The target was a DUF4783 domain-containing protein from Bacteroidota.

Target sequence: MKNLIFLMFLVPAIAFANNQQNNPALEAISTALGAGDVNALSKYLADNVEISIQDKEQTYAKAKAMEVLKGFFDSNKPKAFAQVHKGQSRENSDQYCIGNLSATAGSYRVYLYLKVNGSNISIQEMRFDKE

Starting nanobody, numbered sequentially along the chain: QWQLVESGGGLVQAGGSLRLSCTASGFISSYYFVGWYRQTAGNEREWVALITRHGIEDYADSVKGRFTISRDNAKNTVYLQMNSLKPEDTAVYYCTAERITSGGSGRPRYWGQGTPVTVSS

The predicted pose of the binder on its target:
């Protein structure tokens, strides 16, 4: 009985993770955001990415988007990123995630819009709004 | 001032349909998502549906296949088409929006005043 209680504690944690581990690209993006890892993010950036920081939005080519993100993370060093809401279109042609980015300058609510093309998942839009 | 105004609620027999409308004072396309919650007497508000700024729809299991959310950005309006209504759908329906400025925790920040829906058997 005590061993079953121990397993029950682990099973609920694993069950929640399994129910949400059908999106490894989003998990990699979340990890990269929490670390401020622009190189890891670049694997998922679309050729042209809309980036909005506190409602100042512009579309950037990927290389410029990386520079913008590096500047943002240099000024707002991330500590953690937590997913709050996520979902996908009926056809799974696109996905969204809303999360919280904890950073040295404060917390940001983040909106991610992802396009799915076969096994390829790319970030089309990133929005950062300070809380 | 942000305002969300619901309309379209009323009394309908089971199996019937209603269409709720929600008009916002700001640009709906600037919200990360707009959606609907409902509250039955004596209970907490429960999520019903949302639509993101890119048109991704998401639904609570209890309404999947019966309810359809949509938006018309030109009219700054979100709709909830409710078909095959059941007595358990009786609630006050609230239009909600999330724009990340403060508040945290994932609860929508902006709420309408609610529109009552009664489904009789």
């Amino acid at each position: 009985m005590k061993n079953l209680i121990f397993l029950m504690f682990l099973v609920p944690a694993i069950a929640f993770a399994n129910n949400q581990q059908n999106n490894p690209a989003l998990e990699a993006i979340s990890t990269a955001l929490g670390a401020g890892d622009v190189n890891a993010l670049s694997k998922y950036l679309a050729d042209n990415v809309e980036i909005s920081i506190q409602d100042k939005e512009q579309t950037y080519a990927k290389a410029k988007a990386m520079e913008v993100l590096k500047g943002f993370f240099d000024s707002n060093k991330p500590k953690a990123f937590a997913q709050v809401h996520k979902g996908q279109s009926r056809e799974n042609s696109d996905q969204y995630c809303i999360g919280n980015l904890s950073a040295t300058a404060g917390s940001y609510r983040v909106y991610l819009y992802l396009k799915v093309n076969g096994s390829n998942i790319s970030i089309q839009e990133m929005r950062f709004d300070k809380e | 001032q942000w305002q969300l105004v619901e309309s379209g609620g009323g009394l309908v027999q089971a199996g019937g349909s209603l269409r709720l409308s929600c008009t916002a004072s700001g640009f709906i396309s600037s919200y990360y998502f707009v959606g609907w919650y409902r509250q039955t007497a004596g209970n907490e508000r429960e999520w019903v549906a949302l639509i993101t700024r890119h048109g991704i729809e998401d639904y609570a299991d209890s309404v999947k296949g019966r309810f359809t959310i949509s938006r018309d950005n030109a009219k700054n309006t979100v709709y909830l088409q409710m078909n095959s209504l059941k007595p358990e759908d009786t609630a006050v329906y609230y239009c909600t929006a999330e724009r990340i400025t403060s508040g945290g925790s994932g609860r929508p920040r902006y709420w309408g005043q609610g529109t009552p829906v009664t489904v009789s058997s």

All structures and binding outcomes described here come from computation, not measurement.

## Trial 1: F33Y and P108L

Combining F33Y in CDR1 with P108L in CDR3 gave a better predicted binder than the starting design. Tyr33 lay against target Ile98, as Phe33 had. Pro108 had made no steady contact, whereas Leu108 grazed target Arg109, Asp129 and Glu131. The binder also shifted, and its Ile100 came to rest on target Arg127. Replacing proline may have freed CDR3 to settle differently, but neither mutation was tested alone. This variant became the parent, the design on which further mutations were made.

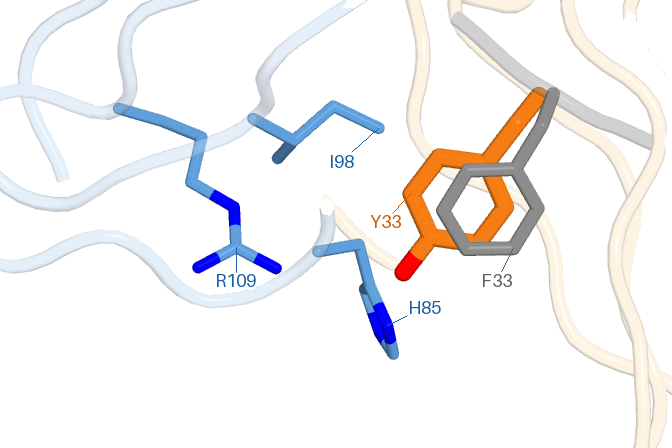
F33Y near target His85, Ile98 and Arg109, with the old side chain in gray, the new one in orange and target residues in blue. Dashes in these pictures mark polar contacts in a single prediction; only those that persist from model to model count as bonds in the text.

## Trial 2: E57A

E57A in CDR2 left predicted binding essentially unchanged. Glu57 had formed a salt bridge with Arg90 in a target loop, and alanine made no lasting contact in its place. The bridge apparently contributed little, as is common when water competes for both charges. The parent was kept.

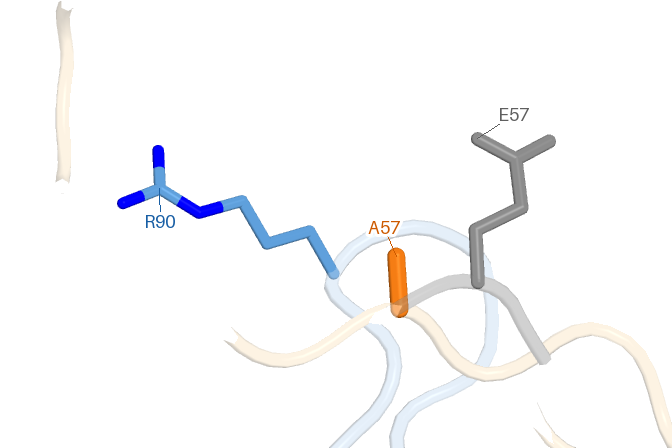
E57A beside target Arg90.

## Trial 3: H54M

With H54M in CDR2, predicted affinity fell sharply. His54 had hydrogen-bonded to target Tyr111 and Glu125 while packing against target Tyr111 and Tyr113. The variant could not be placed on the target with confidence, so its contacts were unknown. Methionine lacks both the flat ring and the hydrogen-bonding nitrogens of histidine, which probably suited this mixed aromatic and acidic patch. His54 stayed.

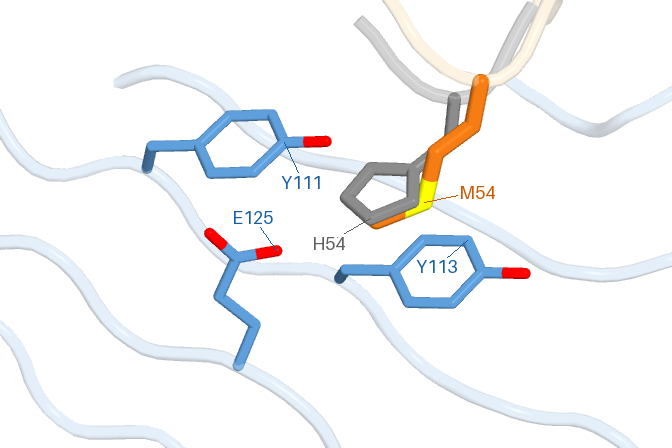
H54M with target Tyr111, Tyr113 and Glu125.

## Trial 4: I56V and E98V

The pairing of I56V in CDR2 and E98V in CDR3 was strongly disfavored by the calculation. In the parent, Ile56 nestled among target Gln88, Ser89, Asp94, Gln95, Tyr96 and Tyr113, and Glu98 formed a salt bridge with target Arg109. No reliable pose emerged for the variant. The valines shortened one side chain and removed the charge of the other, but this trial could not apportion the loss. Neither was carried forward.

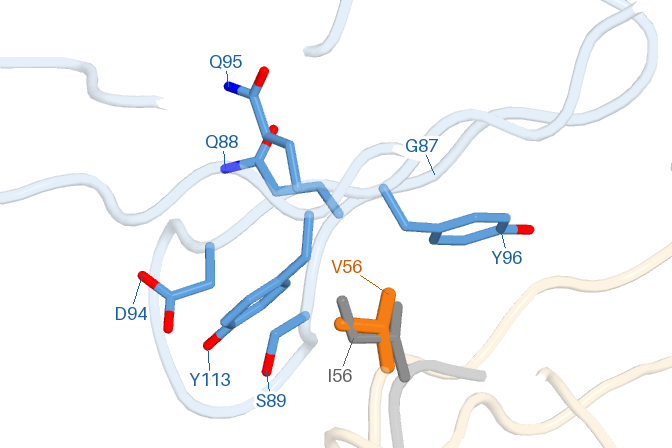
I56V among target Gln88, Ser89, Asp94, Gln95, Tyr96 and Tyr113.

## Trial 5: E98T

E98T made predicted binding weaker. Threonine, short and neutral, lost the salt bridge to target Arg109 and found no other steady partner. Binder Tyr33 picked up a hydrogen bond to that arginine, while binder Arg53 came off target Tyr111. The new hydrogen bond seemed an inadequate substitute for a charge pair, and the parent kept Glu98.

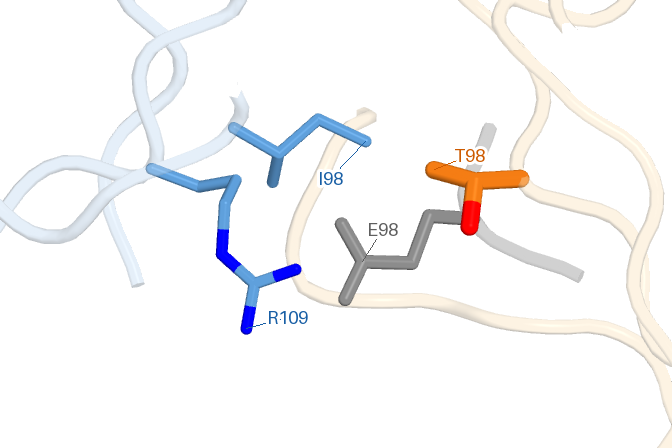
E98T next to target Ile98 and Arg109.

## Trial 6: I56V and E98N

The variant carrying I56V and E98N was a poorer predicted binder and was set aside. Val56 still met target Gln88, Asp94 and Tyr96 but no longer reached Ser89, Gln95 or Tyr113. Asn98 only brushed target Arg109. Binder Arg53 left target Tyr111 and gained a salt bridge with target Glu50. Either mutation could have contributed. Since I56V was shared with trial 4, the steeper fall there suggested that, in this background, position 98 tolerated polar asparagine better than hydrophobic valine.

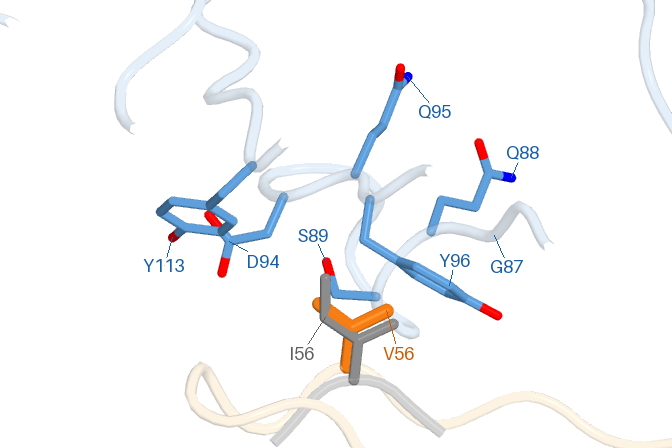
I56V shown with target Gln88, Ser89, Asp94, Gln95, Tyr96 and Tyr113.

## Trial 7: I56M

I56M lowered predicted affinity. Methionine retained most of the isoleucine's neighbors, including target Tyr96 and Tyr113, but lost target Gln88. Hydrophobicity alone therefore seemed insufficient: branched isoleucine may have fitted this surface more closely, with less flexibility to give up on binding. Ile56 was retained.

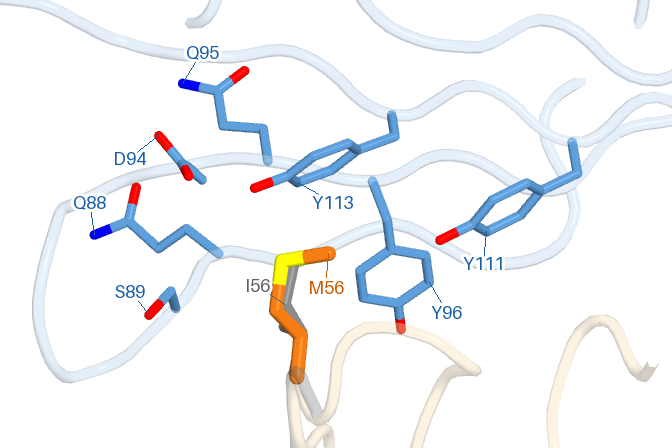
I56M surrounded by target Gln88, Ser89, Asp94, Gln95, Tyr96 and Tyr113.

## Trial 8: T52I and I100S

With T52I in CDR2 and I100S in CDR3, predicted binding was stronger. Thr52 had touched target Tyr96 and Tyr111, whereas Ile52 rested on Tyr96 alone. Ile100 had leaned on target Arg127, and Ser100 only skimmed target Asp55, Arg127 and Asp129. Binder Glu98 gained a hydrogen bond to target Tyr111, although binder Tyr32 lost its hydrogen bond and packing with target Asp129, and binder Arg53 left target Tyr111.

Isoleucine plausibly offered a better nonpolar partner for an aromatic ring, and serine may have sat more comfortably among charges. Their effects were not separated, and both entered the new parent.

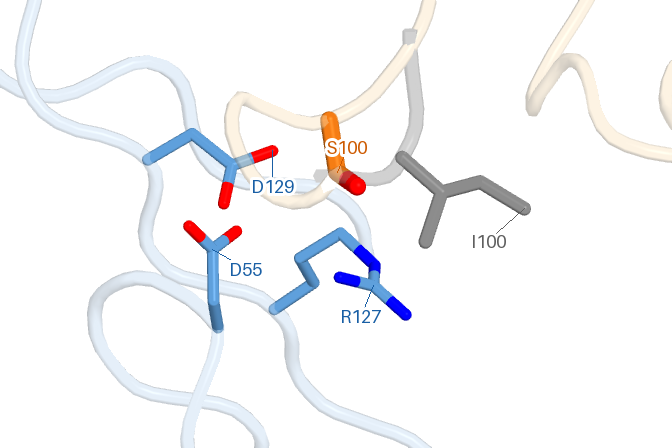
I100S near target Asp55, Arg127 and Asp129.

## Trial 9: L50M

L50M in CDR2 was disfavored by the calculation. Met50 contacted target His85 and Tyr96 just as Leu50 had, and binder Tyr32 even recovered its hydrogen bond and packing with target Asp129. The contacts did not explain the decline. Leu50 stayed in the parent.

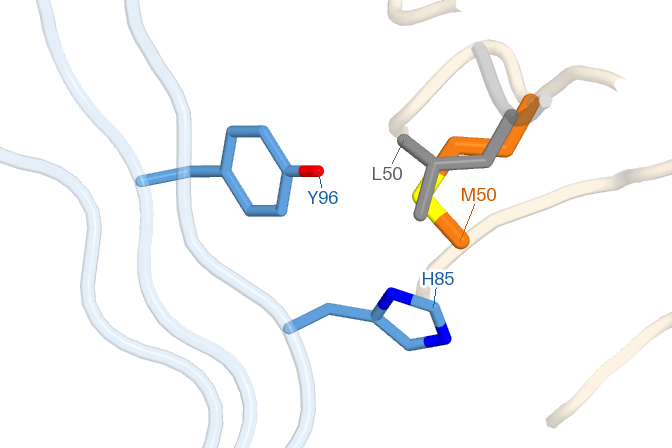
L50M beside target His85 and Tyr96.

## Trial 10: L108R

L108R in CDR3 produced a much poorer predicted binder. Leu108 lay against target Asp129 in this parent, but arginine made no persistent contact, despite the acidic partner available. Hydrogen bonds from binder Tyr37 to target His85 and from binder Glu98 to target Tyr111 disappeared. Binder Ile52 and His54 gained contacts with target Tyr111, including a hydrogen bond from the histidine. These scattered changes suggested that the mutation disturbed the fit well beyond its own site, and it was dropped.

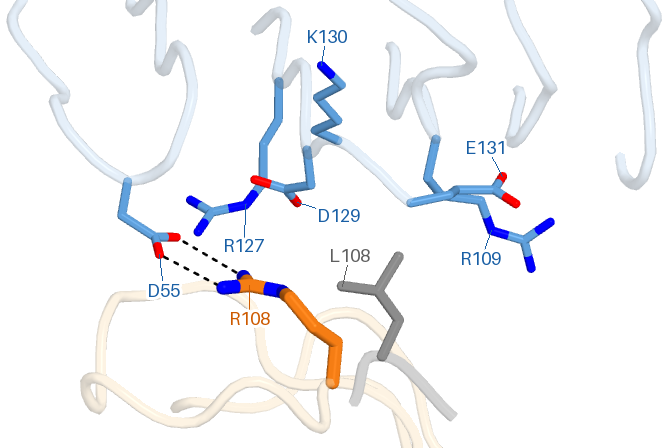
L108R with target Asp55, Arg109, Arg127, Asp129, Lys130 and Glu131.

## Trial 11: Y32W

After Y32W in CDR1, predicted affinity rose. Tyr32 had covered target Ile98 and Tyr111. Trp32 kept those contacts, extended to target Tyr96 and Leu112, and formed a hydrogen bond with target Glu125. The larger indole ring probably spanned the target's strands more fully while offering its NH as a donor. This appeared to outweigh the loss of a backbone hydrogen bond between binder Ser102 and target Asp55. The variant became the parent.

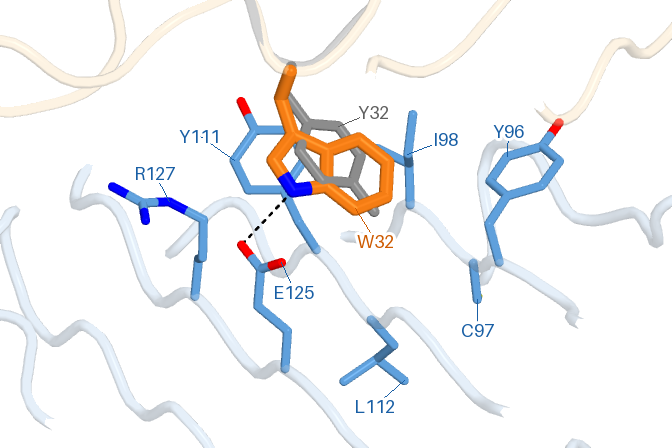
Y32W among target Tyr96, Ile98, Tyr111, Leu112 and Glu125.

## Trial 12: W32I

W32I left predicted binding far weaker. Isoleucine reached target Ile98 and Tyr111 but gave up Tyr96, Leu112 and the hydrogen bond to Glu125. The binder moved, bringing its Ile52, Arg53 and His54 into contact with target Tyr111, while its Glu98 lost the hydrogen bond to that residue. A smaller aliphatic group apparently could not replace a broad ring with a polar edge. Trp32 was kept.

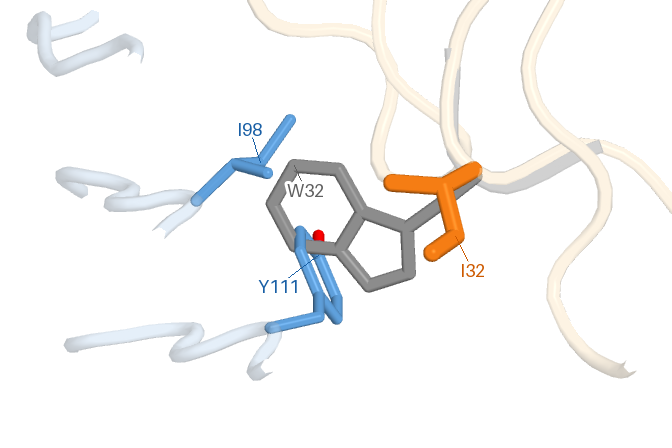
W32I near target Ile98 and Tyr111, with the old binder laid onto the new pose.

## Trial 13: D58V

D58V in CDR2 was heavily disfavored by the calculation. Asp58 had both packed against target Tyr96 and hydrogen-bonded to it, and the variant yielded no trustworthy pose. A valine side chain cannot accept a hydrogen bond, so the result suggested that this tyrosine needed a polar partner alongside its hydrophobic ones. The parent stood.

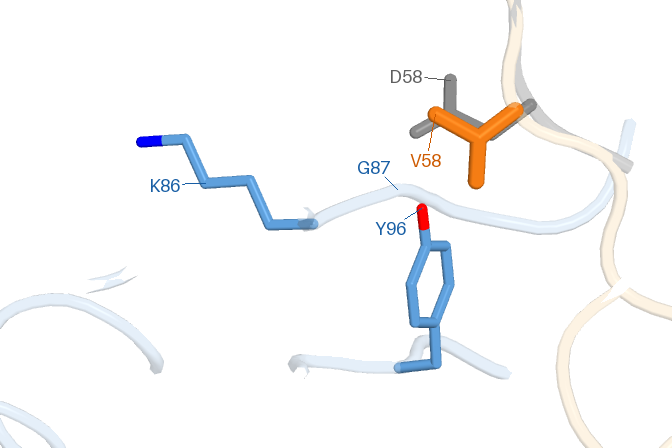
D58V near target Lys86, Gly87 and Tyr96, with the variant laid onto the earlier design's pose.

## Trial 14: L50P and S102N

When L50P in CDR2 was combined with S102N in CDR3, predicted affinity fell steeply. Pro50 held on to target Tyr96 but lost His85, while Asn102, like the serine before it, only grazed target Asp55. Binder Asp58 lost its hydrogen bond and packing with target Tyr96, and binder Glu57 parted from target Arg90. New contacts from binder Ile56, Asp58 and Ser100 to target Tyr113, Gly87 and Tyr111, respectively, did not compensate. Proline may have distorted the backbone leading into CDR2, though its effect was not isolated. Both mutations were discarded.

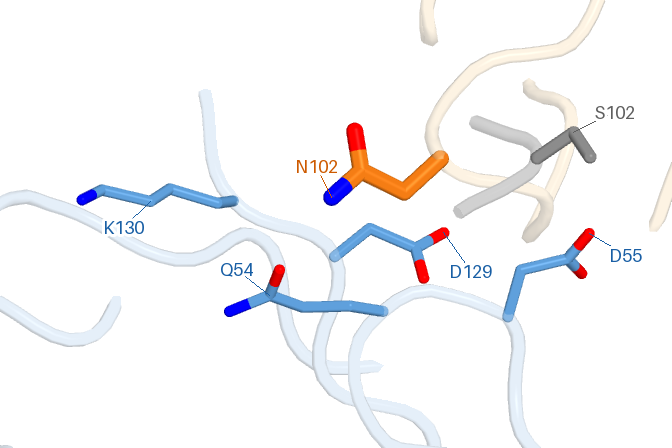
S102N near target Gln54, Asp55, Asp129 and Lys130, with the old binder laid onto the new pose.

## Trial 15: W32Y and R107E

Together, W32Y in CDR1 and R107E in CDR3 made a far poorer predicted binder. Tyr32 lay against target Ile98, Tyr111 and Arg127, without tryptophan's contacts to Tyr96, Leu112 and Glu125. The bridge between binder Glu57 and target Arg90 also went. Position 107 had no steady target contact with either charge. Undoing the mutation from trial 11 probably explained part of the loss, but an indirect effect of the charge reversal remained possible. Neither was adopted.

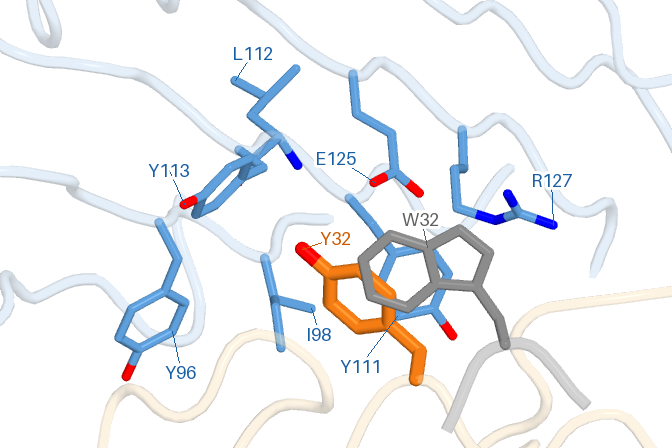
W32Y with target Tyr96, Ile98, Tyr111, Leu112, Glu125 and Arg127.

## Trial 16: G104Y

G104Y in CDR3 weakened predicted binding. Gly104 had lightly touched target Asp55, and the tyrosine found no stable partner. Binder Thr101 gained packing with target Asp55, and binder Ser102 a backbone hydrogen bond to it, while binder Ile56 exchanged target Gln88 for Tyr113. These contacts gave no clear explanation, although the loop may have benefited from glycine's flexibility. Gly104 remained.

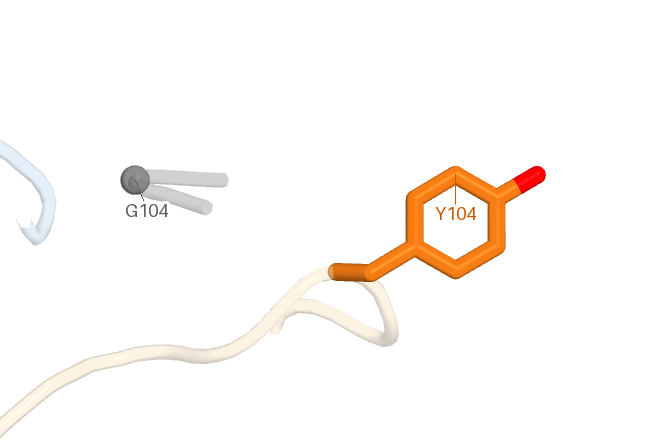
G104Y, with the old binder laid onto the new pose and no target residue close enough to be drawn.

## Trial 17: I52M

I52M in CDR2 caused a large fall in predicted affinity. Ile52 had rested on target Tyr96, and the methionine variant could not be positioned reliably. Threonine and isoleucine, which both supported a defined pose, branch close to the backbone, so a compact shape may have mattered here. The parent was unchanged.

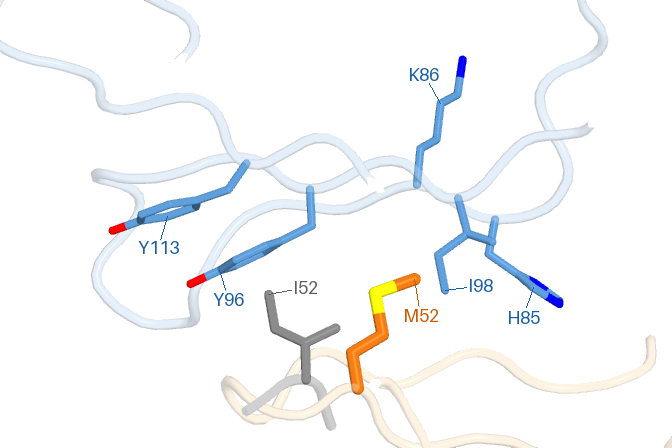
I52M with target His85, Lys86, Tyr96, Ile98 and Tyr113.

## Trial 18: L50Y and I56H

With L50Y and I56H, both in CDR2, predicted binding was much weaker. Leu50 had contacted target His85 and Tyr96, and Ile56 had fitted against target Gln88, Ser89, Asp94, Gln95 and Tyr96. The variant's placement was too uncertain to assign contacts. Rigid, more polar rings may have suited these sites poorly, but either mutation could have been responsible, and neither was kept.

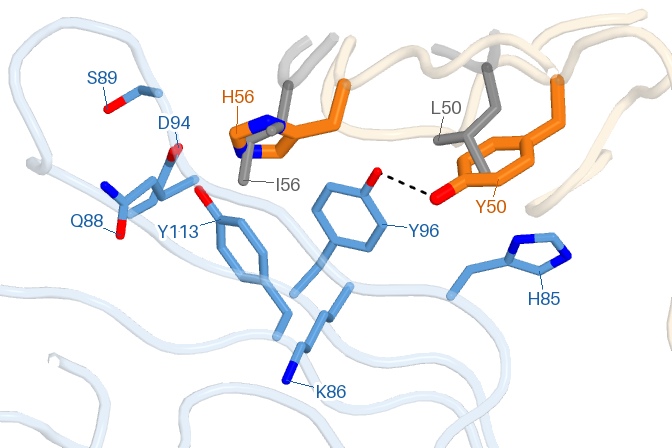
I56H and L50Y with target His85, Gln88, Ser89, Asp94, Tyr96 and Tyr113.

## The final design

The best design overall came from trial 11. It carried Y32W, F33Y, T52I, I100S and P108L, had a confidently modelled interface, and was a far better predicted binder than the start.

Final sequence: QWQLVESGGGLVQAGGSLRLSCTASGFISSYWYVGWYRQTAGNEREWVALIIRHGIEDYADSVKGRFTISRDNAKNTVYLQMNSLKPEDTAVYYCTAERSTSGGSGRLRYWGQGTPVTVSS

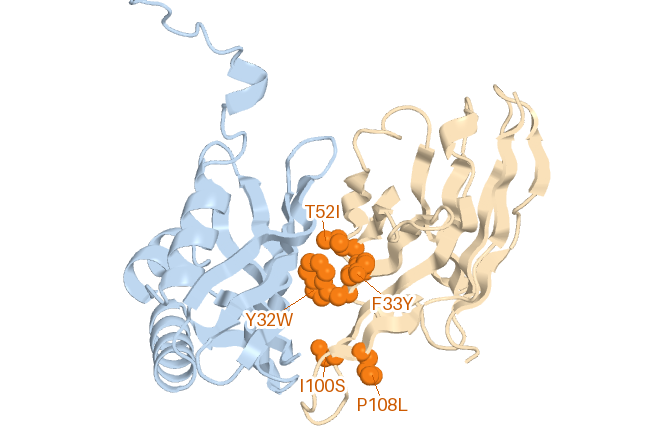
The whole final complex, with the target in pale blue, the binder in pale orange and side chains that differ from the start as orange spheres.

## What this target wants from a binder

The predictions favored close packing over the target strands bearing Tyr96, Ile98 and Tyr111. The clearest single gain came from tryptophan at binder position 32, which combined a broad aromatic surface with a hydrogen bond to target Glu125. Around target Tyr96, the preferred binder residues were branched and aliphatic: Leu50, Ile52 and Ile56. Binder Tyr33 covered target Ile98, and framework Tyr37 and Trp47, neither of them varied, met target His85.

The calculations also favored specific polar partners: binder His54 for target Glu125, binder Asp58 for target Tyr96, and binder Glu98 for target Arg109 and Tyr111. Binder Arg53 paired with target Glu125 but was never mutated, while the salt bridge from binder Glu57 appeared dispensable. Tyr33, Ile52, Ser100 and Leu108 entered the binder in pairs, so their individual shares of the gains remained uncertain.

The predictions argued against methionine at binder positions 50, 52, 54 and 56, a smaller side chain at 32, loss of the acid at 58 or 98, arginine at 108 and tyrosine at 104. Overall, they favored closely fitted hydrophobic side chains bordered by well-placed hydrogen bonds and charges.